The target is a PadR family transcriptional regulator, a DNA-binding protein from Bacillales. The site is a mostly helical surface with a positively charged loop at its edge.

Target sequence: MGRKDSISSGDLTDTHYYILLSLMTPMHGYAVMQKVEDLTEGHVVMGPGSVYTMIQKLLKAGYIKPSEQAAEQRKSYVITNQGIDIFQKELKRRKKMVEHGENALQMKGEQLP

The starting minibinder, with 68 residues and two helices: MSEDEELLAQALRFAREFLREAEEILAEAEEEEDDEDEEELEELAEDLYEFLADFLAGAIEEVRRRRR

All structures and binding outcomes here are computational estimates, and none has been measured.

Round one changes the binder's leucine 48 to lysine and phenylalanine 51 to isoleucine. Both original residues rest on target Tyr52, and the phenylalanine also meets Val51 and Ile55. With these mutations, contact with the target should weaken. No reliable complex emerges, perhaps because a hydrophobic patch loses a ring and gains a charge. The start remains the working design, which only a predicted improvement replaces.

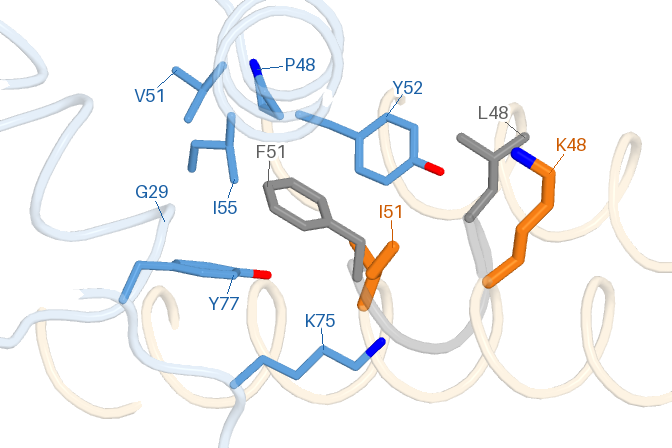
Leucine 48 to lysine and phenylalanine 51 to isoleucine near target Tyr52, with old side chains gray, new ones orange and target residues blue. The close-ups each come from a single predicted structure, whose polar contacts are dashed; some don't hold up in repeat predictions, and the text doesn't count them.

Round two changes glutamate 21 to arginine and phenylalanine 51 to methionine. The glutamate hydrogen-bonds to the backbone of target Gly49, while the ring lies against Tyr52. Binding is expected to decrease. The binder's placement becomes uncertain; plausibly, arginine cannot replace a hydrogen-bond acceptor, though either mutation could be responsible.

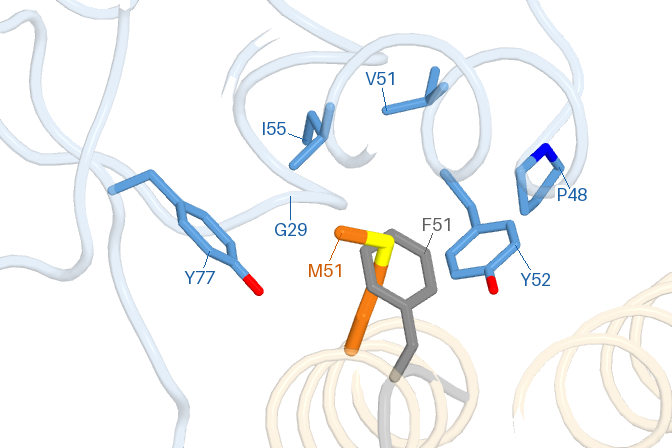
Phenylalanine 51 to methionine, beside target Val51, Tyr52 and Ile55.

Round three takes phenylalanine 51 to glutamine, beside target Tyr52, and alanine 59 to glycine, where the alanine touches target Tyr30. This variant is predicted to be less able to bind. It docks unconvincingly, and both mutations remove nonpolar surface; glycine may also loosen the helix.

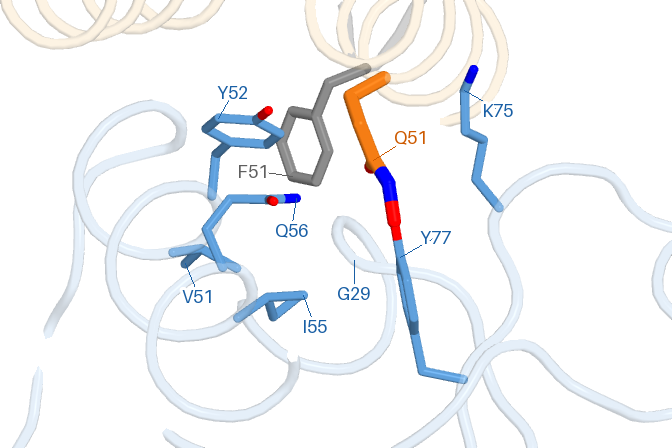
Phenylalanine 51 to glutamine, near target Val51, Tyr52 and Ile55.

Round four changes only phenylalanine 51 to isoleucine, replacing the ring against target Val51, Tyr52 and Ile55. Contact should weaken. This mutation alone leaves no dependable bound model, suggesting that the position needs phenylalanine's shape as well as its hydrophobicity.

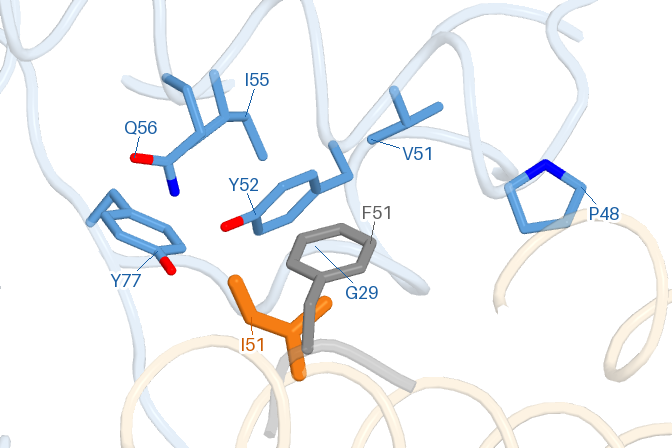
Phenylalanine 51 to isoleucine, with target Val51, Tyr52 and Ile55.

Round five changes glutamine 10 to valine and leucine 52 to phenylalanine. Neither original residue consistently touches the target. Binding is expected to increase, and this becomes the working design. Binder Phe52 now reaches target Pro48, and aromatic rings often sit well against proline. Elsewhere, binder Glu21 gains a hydrogen bond to target Ser50, and binder Leu44 meets target Tyr52. The new valine makes no lasting contact, but may contribute indirectly.

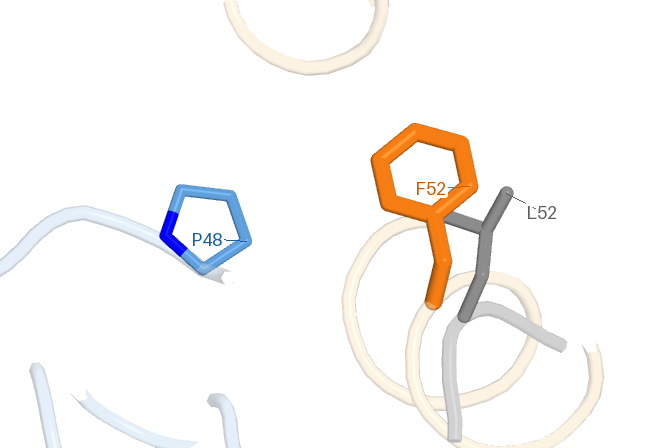
Leucine 52 to phenylalanine, beside target Pro48.

Round six changes isoleucine 25 to phenylalanine and leucine 48 to phenylalanine, both at contacts with target Tyr52. The binder is predicted to be much less able to bind. No clear docking arrangement appears, possibly because the added rings crowd the tyrosine.

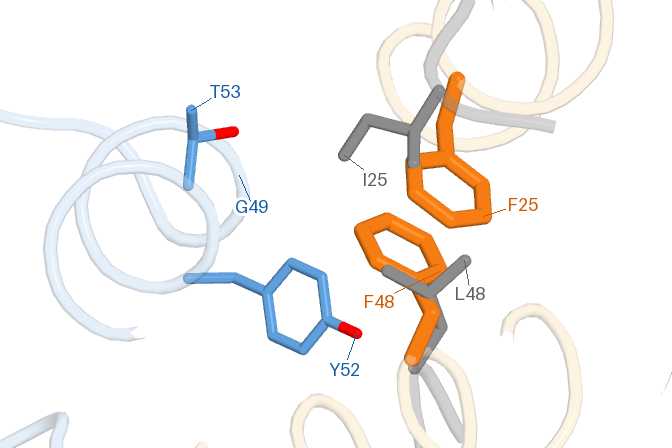
Isoleucine 25 and leucine 48 to phenylalanine, near target Gly49, Tyr52 and Thr53.

Round seven takes glutamate 21 to lysine and aspartate 47 to tryptophan. The glutamate hydrogen-bonds to target Gly49 and Ser50; the aspartate touches target Tyr52 and pairs with Lys75. Contact should weaken sharply. The complex is too uncertain to inspect, but neither replacement is likely to reproduce a carboxylate's interactions.

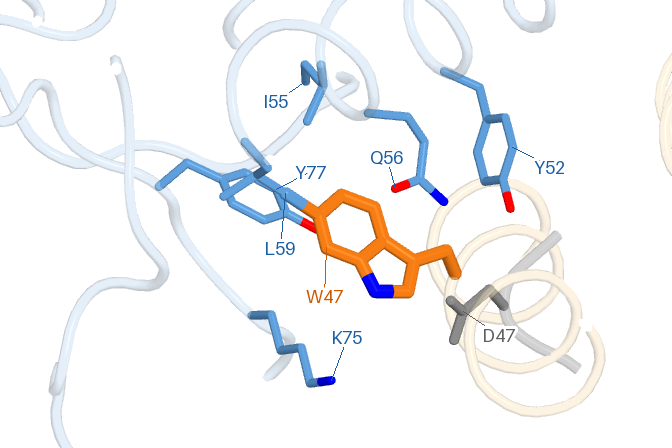
Aspartate 47 to tryptophan, near target Tyr52 and Lys75.

Round eight changes glutamate 21 to tyrosine, again replacing the partner of target Gly49 and Ser50. Binding is expected to fall. The tyrosine touches Gly49 and hydrogen-bonds to target Thr53, which apparently does not repay the loss of the original hydrogen bonds. Binder Phe52 also leaves target Pro48.

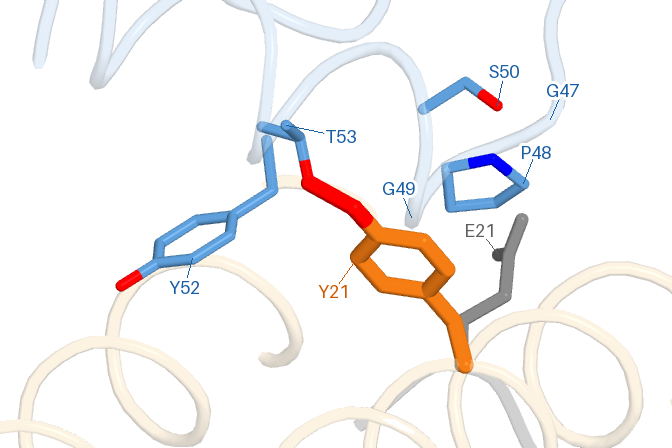
Glutamate 21 to tyrosine, with target Gly49, Ser50 and Thr53.

Round nine changes glutamate 50 to leucine and phenylalanine 51 to tyrosine. The glutamate forms a salt bridge with target Lys75, and the ring sits among target Gly29, Val51, Tyr52 and Ile55. The variant is predicted to be far less able to bind. It has no trustworthy placement; losing the charge pair or burying a hydroxyl could each be costly.

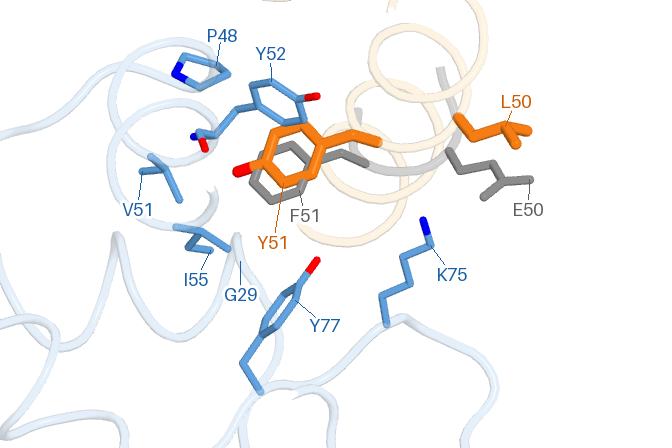
Glutamate 50 to leucine and phenylalanine 51 to tyrosine, near target Tyr52 and Lys75.

Round ten takes leucine 44 to alanine and leucine 48 to valine. Both leucines lean on target Tyr52. With these mutations, contact should weaken. The binding mode is unresolved, perhaps because the shorter side chains cannot cover the tyrosine.

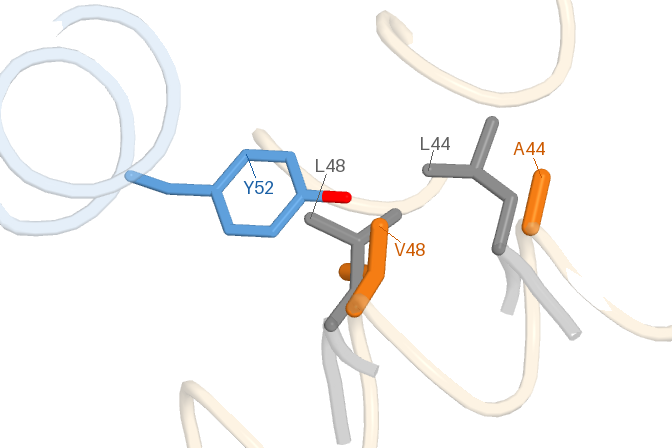
Leucine 44 to alanine and leucine 48 to valine, beside target Tyr52.

Round eleven changes glutamate 21 to leucine, at target Gly49 and Ser50, and isoleucine 25 to valine, at target Tyr52. Binding is expected to decrease. The leucine touches Gly49 and Tyr52 without hydrogen bonding, the valine only grazes Tyr52, and binder Leu44 and Asp47 no longer press against it. Both polar and packing losses probably matter.

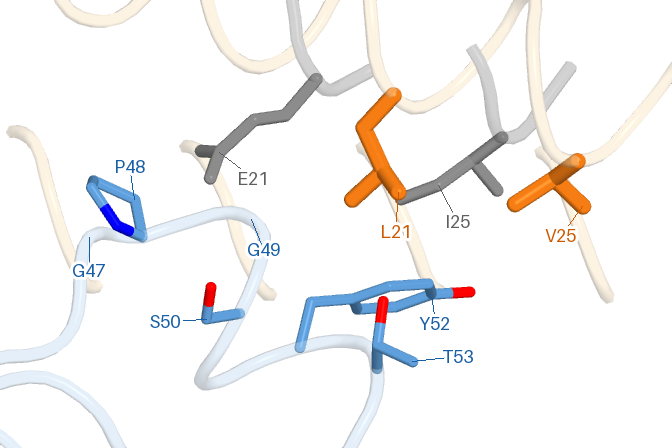
Glutamate 21 to leucine and isoleucine 25 to valine, near target Gly49, Ser50 and Tyr52.

Round twelve changes phenylalanine 14 to leucine and alanine 45 to arginine. The phenylalanine lies against target Tyr30, Met33 and Pro48; the alanine has no regular partner. The binder is predicted to be far better able to bind, and both mutations join the working design. The leucine retains Tyr30 and Pro48, the arginine makes no persistent contact, and binder Asp47 loses its salt bridge to target Lys75. These contacts do not explain the gain.

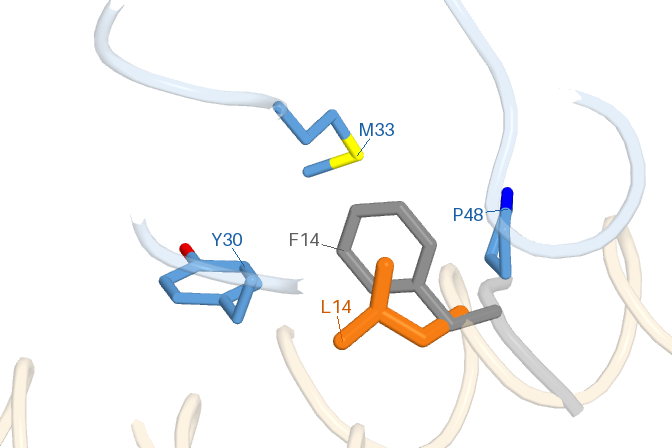
Phenylalanine 14 to leucine, with target Tyr30, Met33 and Pro48.

Round thirteen takes glutamate 21 to asparagine and aspartate 47 to serine. The glutamate hydrogen-bonds to target Gly49 and Ser50, the aspartate to Tyr52. Contact should weaken greatly. The Gly49 and Tyr52 bonds survive, but the Ser50 bond goes, and binder Phe52 slips off target Pro48. The acids' reach or charge may be what is missing.

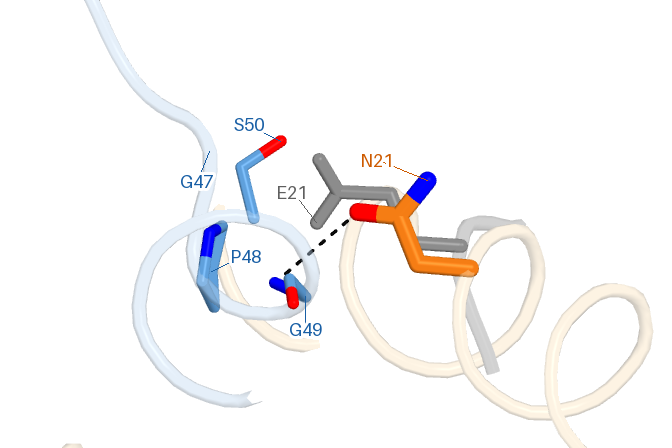
Glutamate 21 to asparagine, beside target Gly49 and Ser50.

Round fourteen changes phenylalanine 55 to isoleucine and arginine 66 to phenylalanine. The original ring spans target Gly29, Tyr30, Met33, Pro48 and Val51, while the arginine brushes Gln34. Binding is expected to decline. The isoleucine misses Val51, and binder Phe66 finds no stable partner. Poorer filling at position 55 is a likely cause, though it is not isolated here.

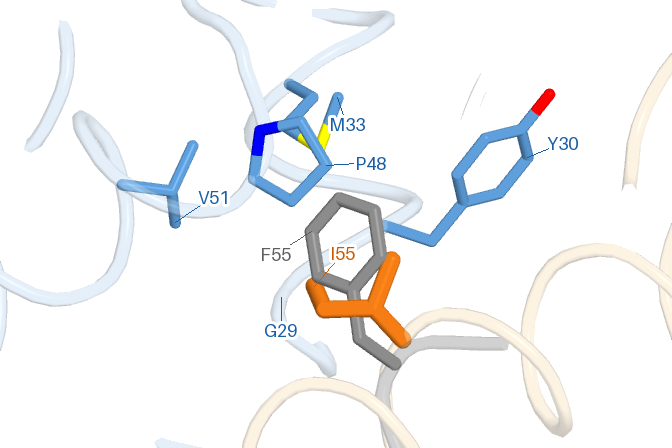
Phenylalanine 55 to isoleucine, among target Tyr30, Met33, Pro48 and Val51.

Round fifteen changes aspartate 54 to glutamine and glutamate 61 to glutamine. Both acids touch target Arg74; the glutamate forms a salt bridge with it, and the aspartate hydrogen-bonds to the neighboring Lys75 backbone. The variant is predicted to bind less well. Of these interactions, only packing between binder Gln54 and target Lys75 remains, suggesting that this basic loop prefers acidic partners.

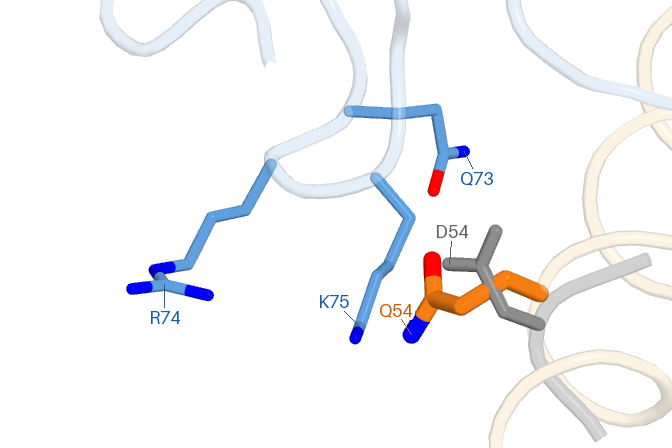
Aspartate 54 to glutamine, beside target Gln73, Arg74 and Lys75.

Round sixteen takes glutamate 21 to leucine, at target Gly47, Gly49 and Ser50, and phenylalanine 51 to proline, at target Val51 and Tyr52. Contact should weaken severely. No credible complex forms in the model. Besides the loss of the carboxylate and the aromatic ring, proline probably distorts the binder's second helix.

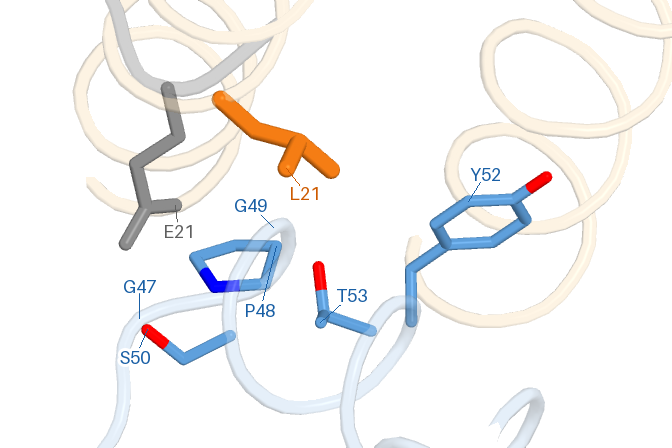
Glutamate 21 to leucine, laid onto the earlier design's pose near target Gly49 and Ser50.

Round seventeen changes glutamate 17 to arginine and leucine 48 to tryptophan. The glutamate skims target Gly47 and Pro48, and the leucine contacts Tyr52. Binding is expected to drop steeply. The tryptophan reaches target Pro48, Gly49 and Tyr52, but binder Phe18 loses Pro48 and binder Glu21 loses its bond to target Ser50. The bulky ring may displace its neighbors, although the arginine could share the blame.

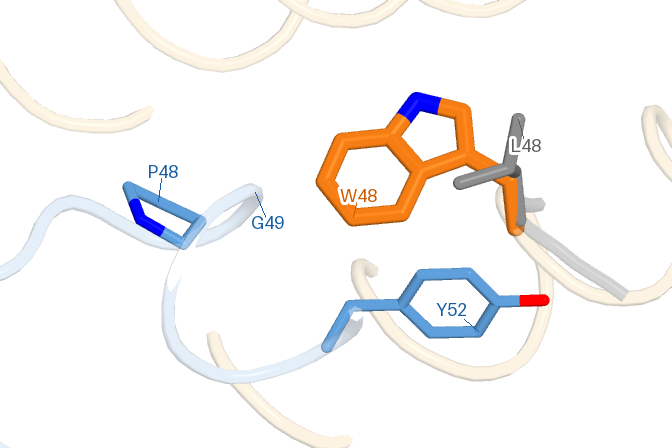
Leucine 48 to tryptophan, with target Pro48, Gly49 and Tyr52.

Round eighteen changes phenylalanine 55 to methionine, replacing the ring amid target Gly29, Tyr30, Met33, Pro48 and Val51. This is predicted to leave the binder less able to bind. Methionine misses Gly29 and binder Phe52 loses Pro48, despite added packing elsewhere on target Ile55 and Lys75. A rigid, flat ring seems to support this cluster better than a flexible chain.

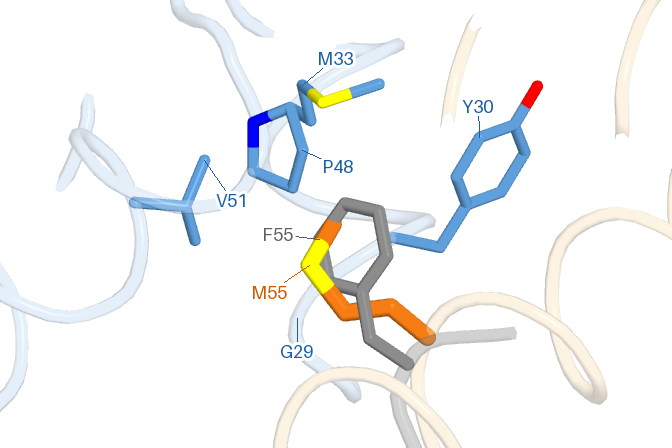
Phenylalanine 55 to methionine, among target Gly29, Tyr30, Met33 and Pro48.

Round nineteen changes leucine 19 to glutamate, at a position without sustained target contact. The interaction should strengthen, and the mutation is kept. The glutamate does not engage the target either, although binder Phe51 regains target Ile55. That contact also returns in variants predicted to be weaker, so the cause remains unclear.

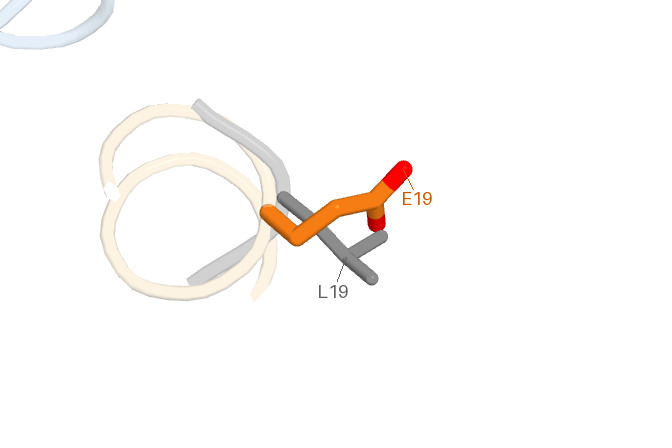
Leucine 19 to glutamate, with no target residue close enough to draw.

The best design overall carries glutamine 10 to valine, phenylalanine 14 to leucine, leucine 19 to glutamate, alanine 45 to arginine and leucine 52 to phenylalanine. Its interface is modelled with confidence, and it is predicted to bind far better than the start.

Final sequence: MSEDEELLAVALRLAREFEREAEEILAEAEEEEDDEDEEELEELREDLYEFFADFLAGAIEEVRRRRR

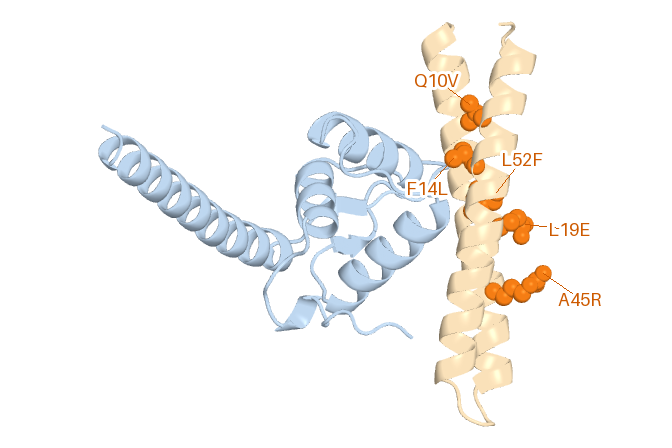
The final complex, with the target pale blue, the binder pale orange and side chains that differ from the start as orange spheres.

For this target, the predictions favor a closely fitted hydrophobic center with acidic edges. In the center, binder Phe51 lies against target Val51, Tyr52 and Ile55, and binder Phe55 against target Tyr30, Met33 and Pro48. Binder Leu14 and Phe52 also suit the Pro48 surface, though each arrives with another mutation. Around target Tyr52, medium aliphatic side chains are preferred, as in binder Ile25, Leu44 and Leu48.

At the edges, the predictions favor binder Glu21 for hydrogen bonds to target Gly49 and Ser50, binder Asp47 beside target Tyr52, and acids at binder positions 50, 54 and 61 facing target Arg74 and Lys75. They disfavor replacing binder Glu21, Phe51 or Phe55 and, on the evidence of paired mutations, enlarging or trimming the side chains around target Tyr52 or neutralizing the other interface acids. Positions outside the interface, such as binder residue 19, can also improve predicted binding.